# Reading an antibody interface, replacement by replacement

The target is the phosphomevalonate dehydratase small subunit-like domain-containing protein from Thermoprotei.

Target sequence: MVIKYRIRTIVEGDVEGKGLVINQAVSFLGDLDPKNGVLLGKYLVKDLILFIPYGKGSTVGSYVIYGLKKYGNSPKAIVMSSADAVTITGCILADIPLFDGLPIEFFKKERMIERVRIKDNICEVFE

Starting antibody Fv, numbered sequentially along each chain: VH: QVQLQESGPGLVKPSETLSLTCSISGVSDEIHLDSWIRQSPGKGLEWIGYILVDIFPNYNPSLKSRLTISVDTSKNQFSLKITSVTAADTAVYYCASSIFRGTKSADYWGQGTPVTVSS VL: EIVLTQSPATLSVSPGGRASLSCRASQSIDDDLSWYQQKPGQAPRLVIYGDSNRATDISPRFSGSRSGTDFNLTISRMQSGDFAVYFCQQWFQNPLTFGQGTKLEIK

Predicted starting complex, target first:
């Protein structure tokens, strides 16, 4: 089954790959290890399309996101309900495609998605 | 082991430019955020700004118009300039480096260098 | 900007005693608070980060905690090396700010 969502492009990029949905706010300073590419102490984020409802915490978190690029651990993209300034700045610095506008209900269940495609302000989720 | 050392003139005349350099040794391949902090008698600790090597610096807004932080990666050094100094800029100046690993877990400071602004 | 208010300004504790130092933030800063120790003539030294995590080589006698915007540093079984000035610092947003300090002195 495919569901299409209209999204807003903040940092552009057409992407396709597996998705990971996180069901809680992320503090990039506290929850992300950029050297090892590990989120929340358990998820390898490299090459995934990462769905996070919203960010929180320190403005220094933008540099932690940049660290993903420096260490070669970048996700393919980040998709949010509403992007915050820390995430926007970090993704600009790291050249990570960034989108928002997903309904908060999308993030209610932590899960893997086998195929996601993002193009032309549309996020296609194949579940 | 990571070590930081401040250097520069201890006395600066009013209206001139304060210029300090921090030398870093023992840094691993980890990303680190390089900061300047000052401490004045009676006013405590004040963050001046920080810089990541490949990125624009972030400055304390109260100092931003007079402030430059820059990096020389070939020498493993970063520097501070404050223009148009007054007696209010008299302080002990520290450089510091912070390493991030999902938390701020390591923080290294220089010994501090006193700077007096006096005619 | 975020103001950190430390109390008390000075705290007198007997050796072997227990100290509790307070830092209140003017707004929510999540757990983005660090505690520093500074002895005369020395640079500040990181003691606690992320409100409750001990820095490398810091004795378990040091502990940090948070209730809302109120943060505490507790030092048990006070030793001679623990008498110093303690500062809190927030990393939540720029400008980064420090509290004014608490002097912990021998009673």
């Amino acid at each position: 089954m495919v569901i299409k969502y209209r999204i807003r492009t903040i940092v552009e990029g057409d992407v396709e790959g597996k998705g990971l949905v996180i069901n809680q706010a992320v503090s990039f300073l506290g929850d992300l290890d950029p050297k090892n590419g590990v989120l929340l102490g358990k998820y390898l984020v490299k090459d995934l399309i990462l769905f996070i409802p919203y960010g929180k915490g320190s403005t220094v978190g933008s540099y932690v996101i940049y660290g993903l690029k420096k260490y070669g651990n970048s996700p393919k993209a980040i998709v949010m309900s509403s992007a915050d300034a820390v995430t926007i700045t970090g993704c600009i610095l790291a050249d990570i495609p960034l989108f928002d506008g997903l309904p908060i209900e999308f993030f209610k269940k932590e899960r893997m998605i086998e195929r996601v495609r993002i193009k032309d302000n549309i996020c296609e989720v194949f579940e | 082991q990571v070590q930081l050392q401040e250097s520069g003139p201890g006395l600066v005349k009013p209206s001139e430019t304060l210029s300090l350099t921090c030398s870093i040794s023992g840094v691993s391949d980890e990303i680190h955020l390089d900061s300047w902090i000052r401490q004045s008698p009676g006013k405590g600790l004040e963050w001046i700004g920080y810089i990541l090597v490949d990125i624009f610096p972030n400055y304390n807004p109260s100092l931003k118009s007079r402030l430059t932080i820059s990096v020389d990666t070939s020498k493993n050094q970063f520097s501070l300039k404050i223009t148009s100094v007054t007696a209010a800029d008299t302080a002990v100046y520290y450089c510091a480096s912070s390493i991030f690993r999902g938390t701020k877990s390591a923080d290294y400071w220089g010994q501090g260098t006193p700077v007096t602004v006096s005619s | 900007e975020i103001v950190l208010t430390q109390s008390p300004a000075t705290l007198s504790v007997s050796p072997g005693g227990r100290a509790s130092l307070s830092c209140r933030a003017s707004q929510s800063i999540d757990d983005d608070l660090s505690w520093y120790q500074q002895k005369p003539g020395q640079a500040p030294r990181l003691v606690i980060y992320g409100d409750s995590n001990r820095a490398t080589d810091i004795s378990p006698r040091f502990s940090g905690s948070r209730s809302g915007t109120d943060f505490n540093l507790t030092i048990s079984r006070m030793q001679s090396g623990d008498f110093a000035v303690y500062f809190c610092q927030q990393w939540f947003q720029n400008p980064l700010t420090f509290g004014q300090g608490t002097k912990l002195e021998i009673k």

All structures and outcomes here come from comparing computer predictions of the interface, and none is measured.

## CDR-H1 and CDR-H2

Problem: What does heavy L52V, a shorter side chain in CDR-H2, do?

Solution: The mutant ranks higher and is kept. Leu52 lies against target Tyr63 and Tyr66, whereas Val52 meets only Tyr63, and heavy Leu33 shifts from target Tyr63 to Val60. The smaller residue may let its neighbours settle better.

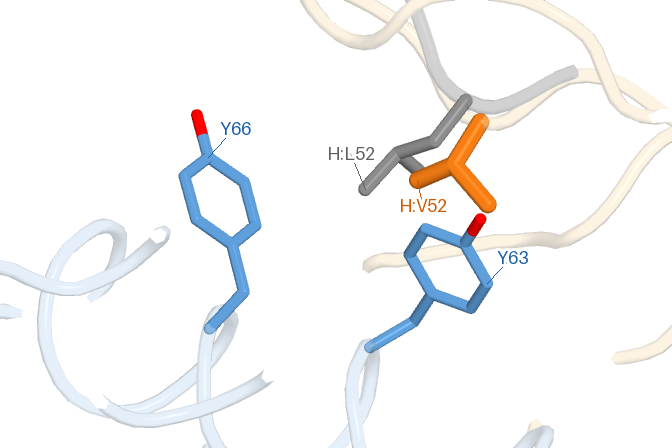
Heavy L52V, with the old side chain gray, the new one orange, and target Tyr63 and Tyr66 blue. The close-ups each come from a single predicted structure, whose polar contacts are dashed; the description keeps to bonds found in a majority of the models.

Problem: How does a ring at that position, heavy V52Y, fare?

Solution: Predicted affinity falls, so valine stays. Tyr52 still meets target Tyr63, and heavy Val53 and Phe56 gain contacts, but heavy Leu33 leaves target Val60 and heavy Ile55 leaves Tyr63. The bulk probably disturbs the surrounding fit.

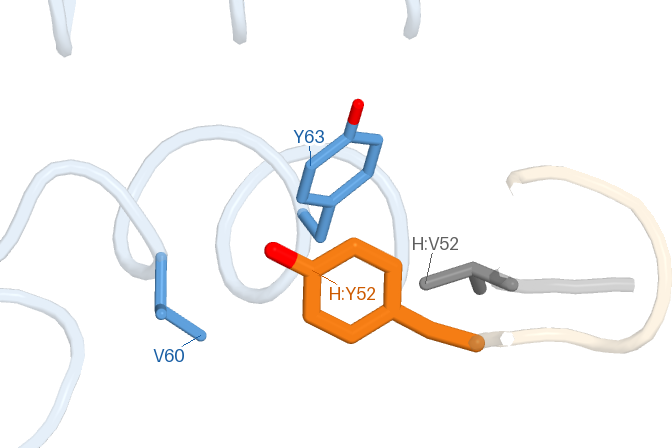
Heavy V52Y beside target Val60 and Tyr63.

Problem: What follows when heavy E30L makes a CDR-H1 position hydrophobic?

Solution: It ranks far lower. Glu30 rests against target Lys35, and the mutant cannot be placed reliably, so its contacts are unknown. An acid plausibly suits that positive neighbour better than leucine does.

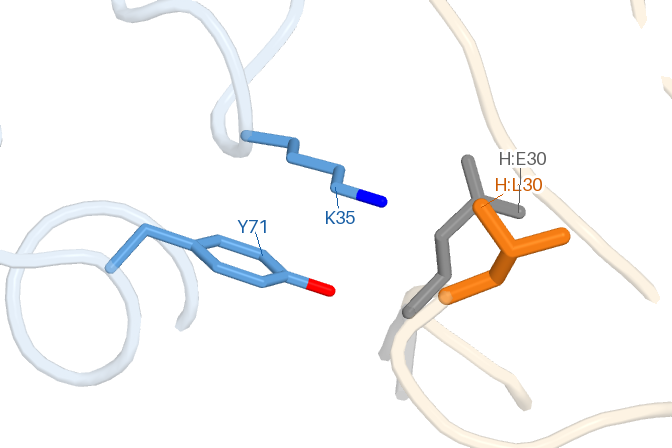
Heavy E30L laid onto the earlier design's pose, near target Lys35 and Tyr71.

Problem: What about adding an acid to CDR-H2 with heavy V53D?

Solution: Predicted affinity rises, making this the best design so far. Val53 only grazes target Tyr66, while Asp53 nestles against Tyr66 and Lys70, hydrogen bonding to the first and forming a salt bridge with the second. Heavy Phe56 also engages target Tyr63, Tyr66 and Leu93 as heavy Tyr50 and Ile55 give up packing. Charge pairing and repacking may both contribute.

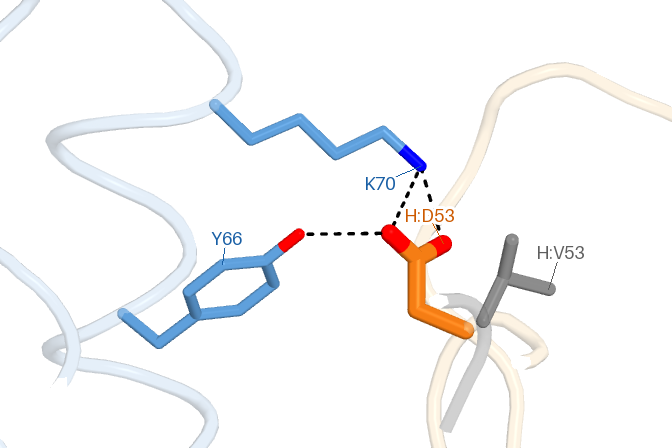
Heavy V53D with target Tyr66 and Lys70.

## Hydrophobic side chains on both chains

Problem: How does a larger ring in CDR-L3, light F92W, compare?

Solution: The mutant ranks lower. Like Phe92, Trp92 covers target Gly57 and bonds backbone to backbone with Thr59, but it loses the Ser58 contacts and another hydrogen bond to Thr59. Light Asp30 also loses its bond to target Gly57, suggesting that tryptophan fits this loop awkwardly.

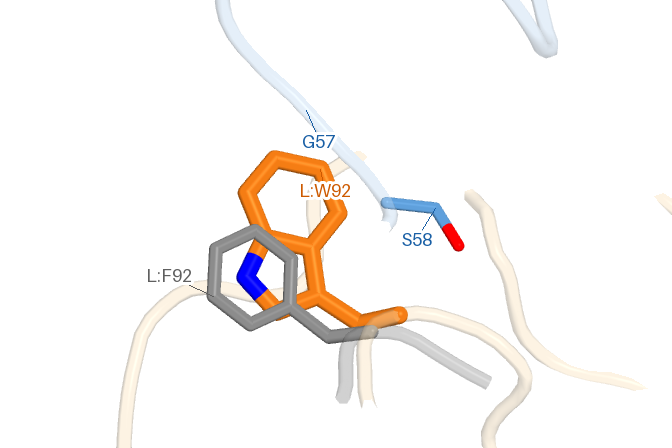
Light F92W beside target Gly57 and Ser58.

Problem: What is the effect of heavy I31A in CDR-H1?

Solution: Predicted affinity falls sharply. Ile31 sits against target Tyr66, Gly67, Lys70 and Tyr71, with its backbone hydrogen bonded to Tyr71. No dependable pose emerges for the mutant, but alanine is probably too short to fill the space over the glycine.

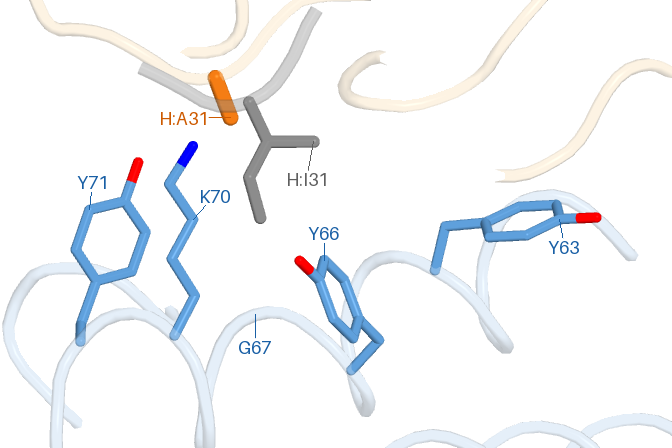
Heavy I31A laid onto the earlier design's pose, with target Tyr63, Tyr66, Gly67, Lys70 and Tyr71.

Problem: Where does heavy Y50I, an aliphatic replacement in CDR-H2, rank?

Solution: Far lower. Tyr50 only brushes target Val60 and Tyr63, and Ile50 brushes Val60 alone. Despite some gains nearby, heavy Asp53 loses packing against target Tyr66 and Lys70, as does heavy Phe56 against Tyr63. The tyrosine may help position its neighbours.

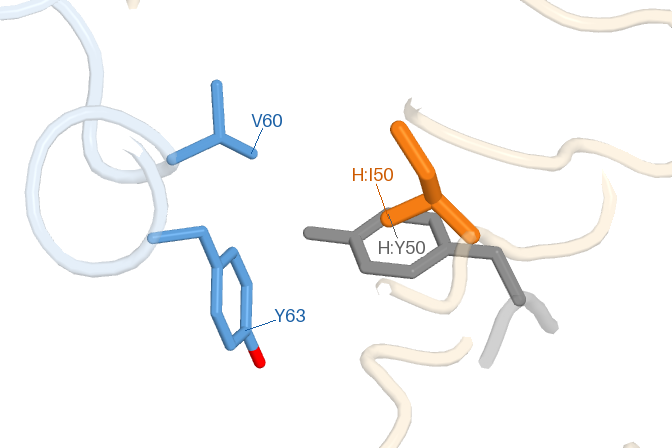
Heavy Y50I near target Val60 and Tyr63.

## CDR-H3 and the light-chain loops

Problem: What happens when heavy F100Q puts an amide in CDR-H3?

Solution: There is a large fall in predicted affinity. Phe100 presses against target Leu29 and Val60, while Gln100 finds no lasting contact. Heavy Lys104 now reaches Leu29, but apparently cannot substitute for a ring on this greasy patch.

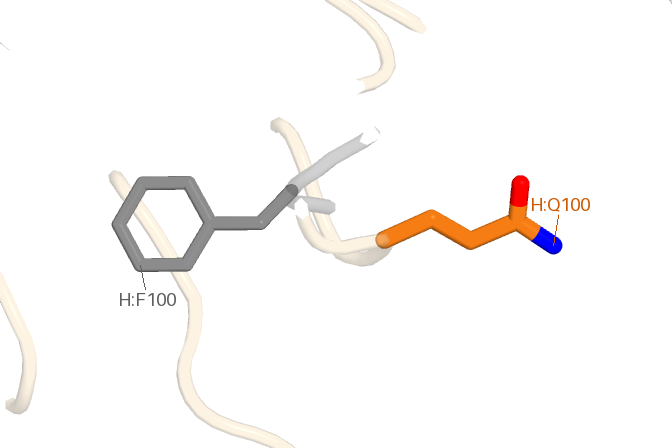
Heavy F100Q with the old binder laid onto the new pose and no target residue close enough to draw.

Problem: What does heavy R101V do at the next position?

Solution: The ranking is about unchanged, and arginine stays. Arg101 skims target Leu29, whereas Val101 rests on Asp33, a new contact that brings no evident advantage.

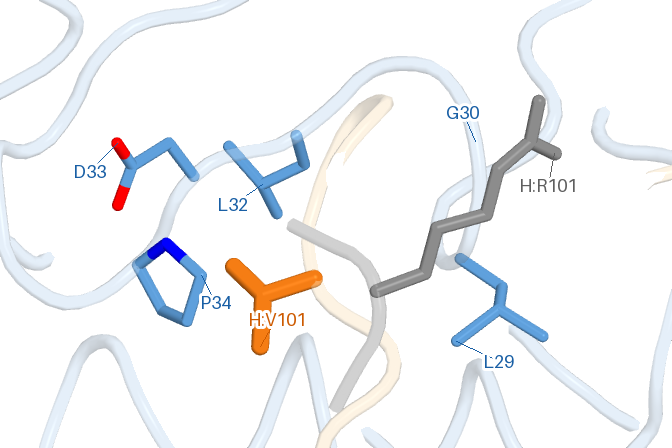
Heavy R101V with target Leu29, Gly30, Leu32, Asp33 and Pro34.

Problem: How does light D30N, which neutralizes an acid in CDR-L1, fare?

Solution: It ranks lower. Asp30 hydrogen bonds to the backbone of target Gly57, while Asn30 only grazes Lys56 and Gly57. The carboxylate is probably the better acceptor, and its charge may suit the lysine.

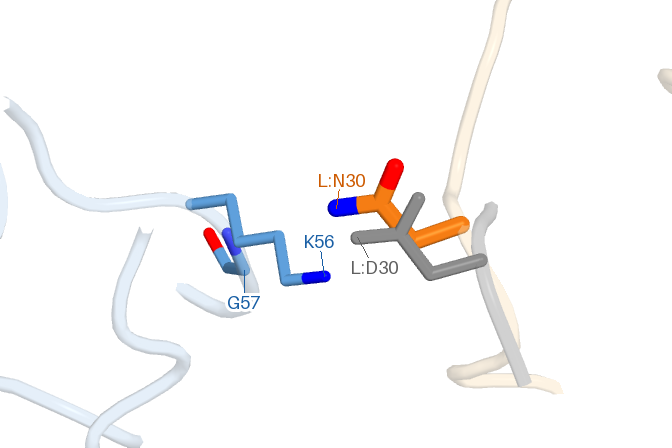
Light D30N beside target Lys56 and Gly57.

Problem: What comes of light W91N, a small polar replacement in CDR-L3?

Solution: Predicted affinity holds roughly level, and tryptophan is retained. Both residues hydrogen bond to target Ser58 through their own backbone, which may explain why the side chain matters little.

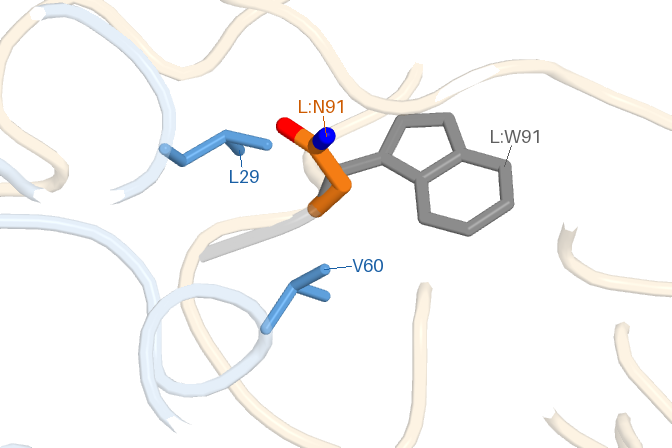
Light W91N with target Leu29 and Val60.

Problem: And a proline in the same loop, light N94P?

Solution: This mutant ranks higher and is carried forward. Either residue makes only glancing contact with target Thr59. Heavy Tyr50 gains packing against target Tyr63, and light Asp30 against Gly57, but heavy Asp29 and Asn58 lose hydrogen bonds and heavy Arg101 nears the like-charged target Lys35. These mixed changes do not explain the result, though proline may stiffen the loop.

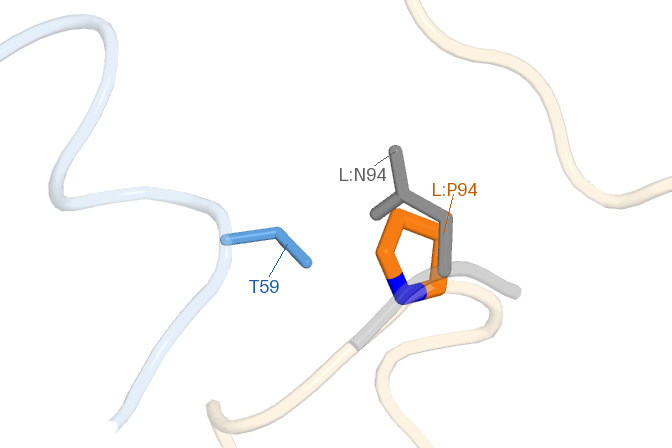
Light N94P near target Thr59.

## CDR-H2 and the other loops

Problem: What do heavy V52R in CDR-H2 and heavy F100L in CDR-H3 do together?

Solution: Predicted affinity falls steeply. Val52 contacts target Tyr63, and Phe100 contacts Leu29 and Val60, but the mutant's placement is too uncertain to read. Arginine may crowd its site, or leucine may cover too little; their effects cannot be separated.

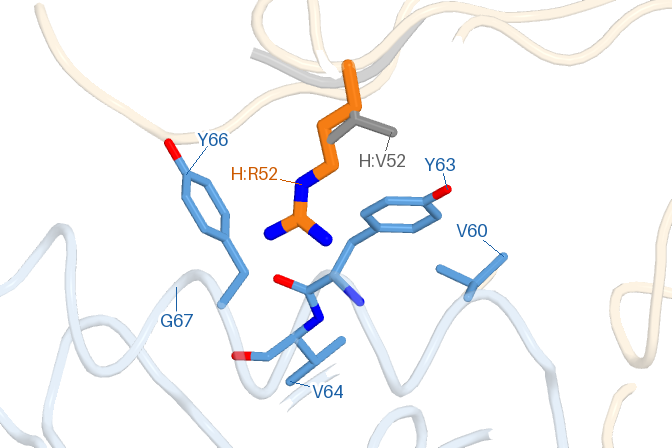
Heavy V52R laid onto the earlier design's pose, with target Val60, Tyr63, Val64, Tyr66 and Gly67.

Problem: How does heavy D53N, from acid to amide, compare with the best design so far?

Solution: It ranks lower. Asp53 has a hydrogen bond to target Tyr66 and a salt bridge with Lys70, while Asn53 merely brushes Lys70. Since valine also trails aspartate here, the charge seems to matter.

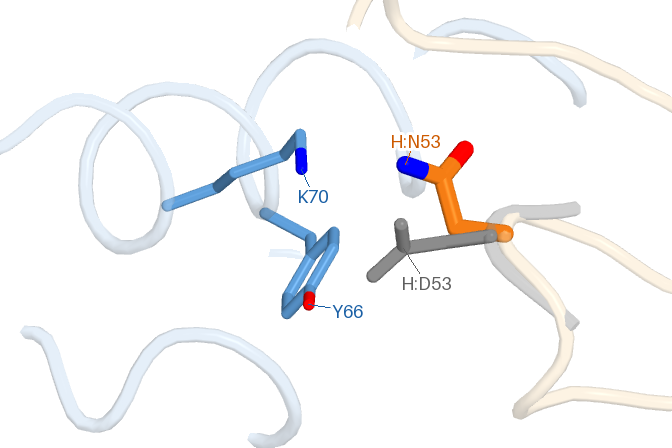
Heavy D53N with target Tyr66 and Lys70.

Problem: What does a broader ring, heavy Y50W, bring?

Solution: Predicted affinity falls. Trp50 keeps the tyrosine's contact with target Tyr63 and adds Val60, and CDR-L3 gains contacts too. However, heavy Leu33 leaves Val60, and heavy Gly102 loses its backbone bond with target Leu32. With isoleucine also ranking lower, tyrosine looks the best fit of those tried.

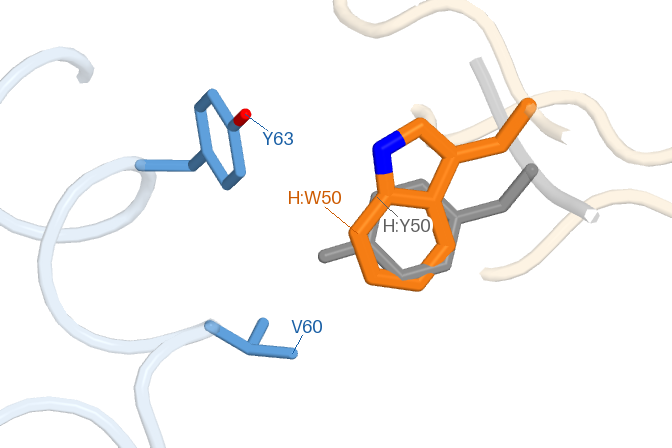
Heavy Y50W beside target Val60 and Tyr63.

Problem: What results from pairing heavy H32R in CDR-H1 with heavy I55V in CDR-H2?

Solution: The mutant ranks higher, and both replacements are kept. Neither His32 nor Arg32 contacts the target consistently, and Val55 loses the faint touch of Ile55 on target Tyr66. The contacts do not explain the gain, and neither replacement can be credited alone.

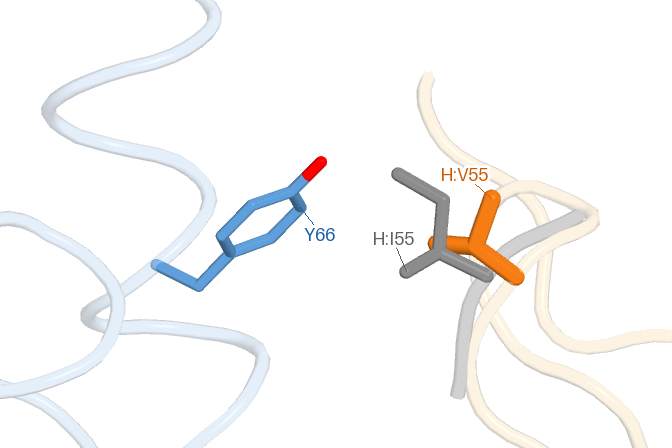
Heavy I55V near target Tyr66.

Problem: How do heavy F56M in CDR-H2 and light F92Y in CDR-L3 fare together?

Solution: They rank far lower. Heavy Met56 keeps the contacts with target Tyr63 and Leu93 but loses Tyr66, while light Tyr92 preserves those with target Gly57 and Thr59. The missing ring is a plausible cause, but neither replacement is tested alone.

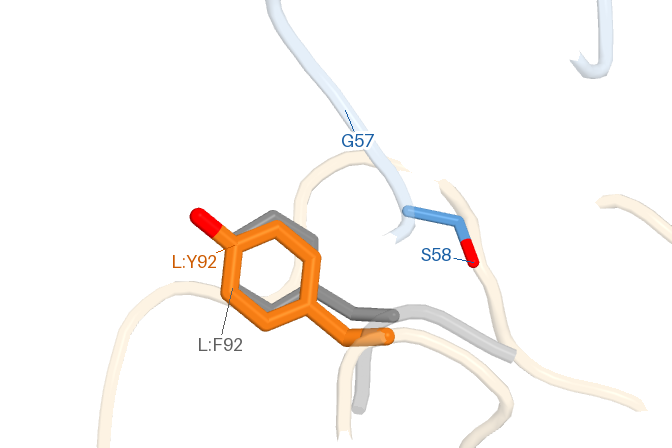
Light F92Y beside target Gly57 and Ser58.

## The whole interface

The best design overall carries heavy H32R, L52V, V53D and I55V with light N94P, and ranks far higher than the start.

Final sequence: VH: QVQLQESGPGLVKPSETLSLTCSISGVSDEIRLDSWIRQSPGKGLEWIGYIVDDVFPNYNPSLKSRLTISVDTSKNQFSLKITSVTAADTAVYYCASSIFRGTKSADYWGQGTPVTVSS VL: EIVLTQSPATLSVSPGGRASLSCRASQSIDDDLSWYQQKPGQAPRLVIYGDSNRATDISPRFSGSRSGTDFNLTISRMQSGDFAVYFCQQWFQPPLTFGQGTKLEIK

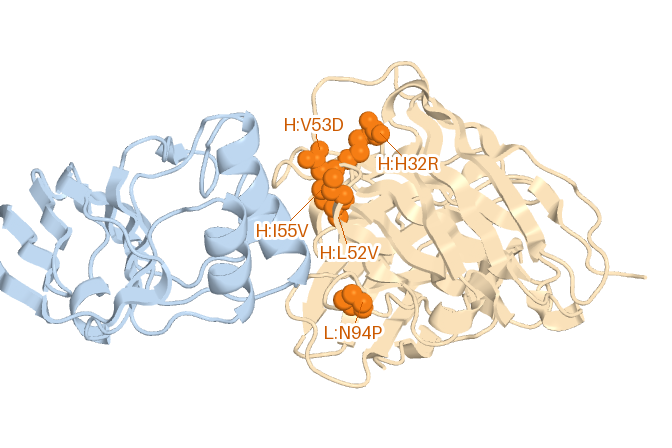
The final complex, with the target pale blue, the binder pale orange, and side chains that differ from the start as orange spheres.

The predictions favor fitted hydrophobic side chains on the target's helices: heavy Ile31 over target Gly67 and Tyr71, heavy Phe100 on target Leu29 and Val60, and probably heavy Phe56 against target Tyr63, Tyr66 and Leu93. Near target Tyr63, they prefer a small valine at heavy 52 and tyrosine at heavy 50.

They also favor acids beside the target's lysines, with heavy Glu30 at Lys35, heavy Asp53 at Lys70 and light Asp30 at Lys56. The target loop around Gly57 and Ser58 is held largely by hydrogen bonds involving backbone atoms. There, light 91 tolerates asparagine, while phenylalanine is preferred at light 92 and proline at light 94.

For higher predicted affinity, avoid neutralizing those acids, trimming heavy Ile31, making heavy 100 polar, or putting bulkier rings at heavy 50, heavy 52 or light 92.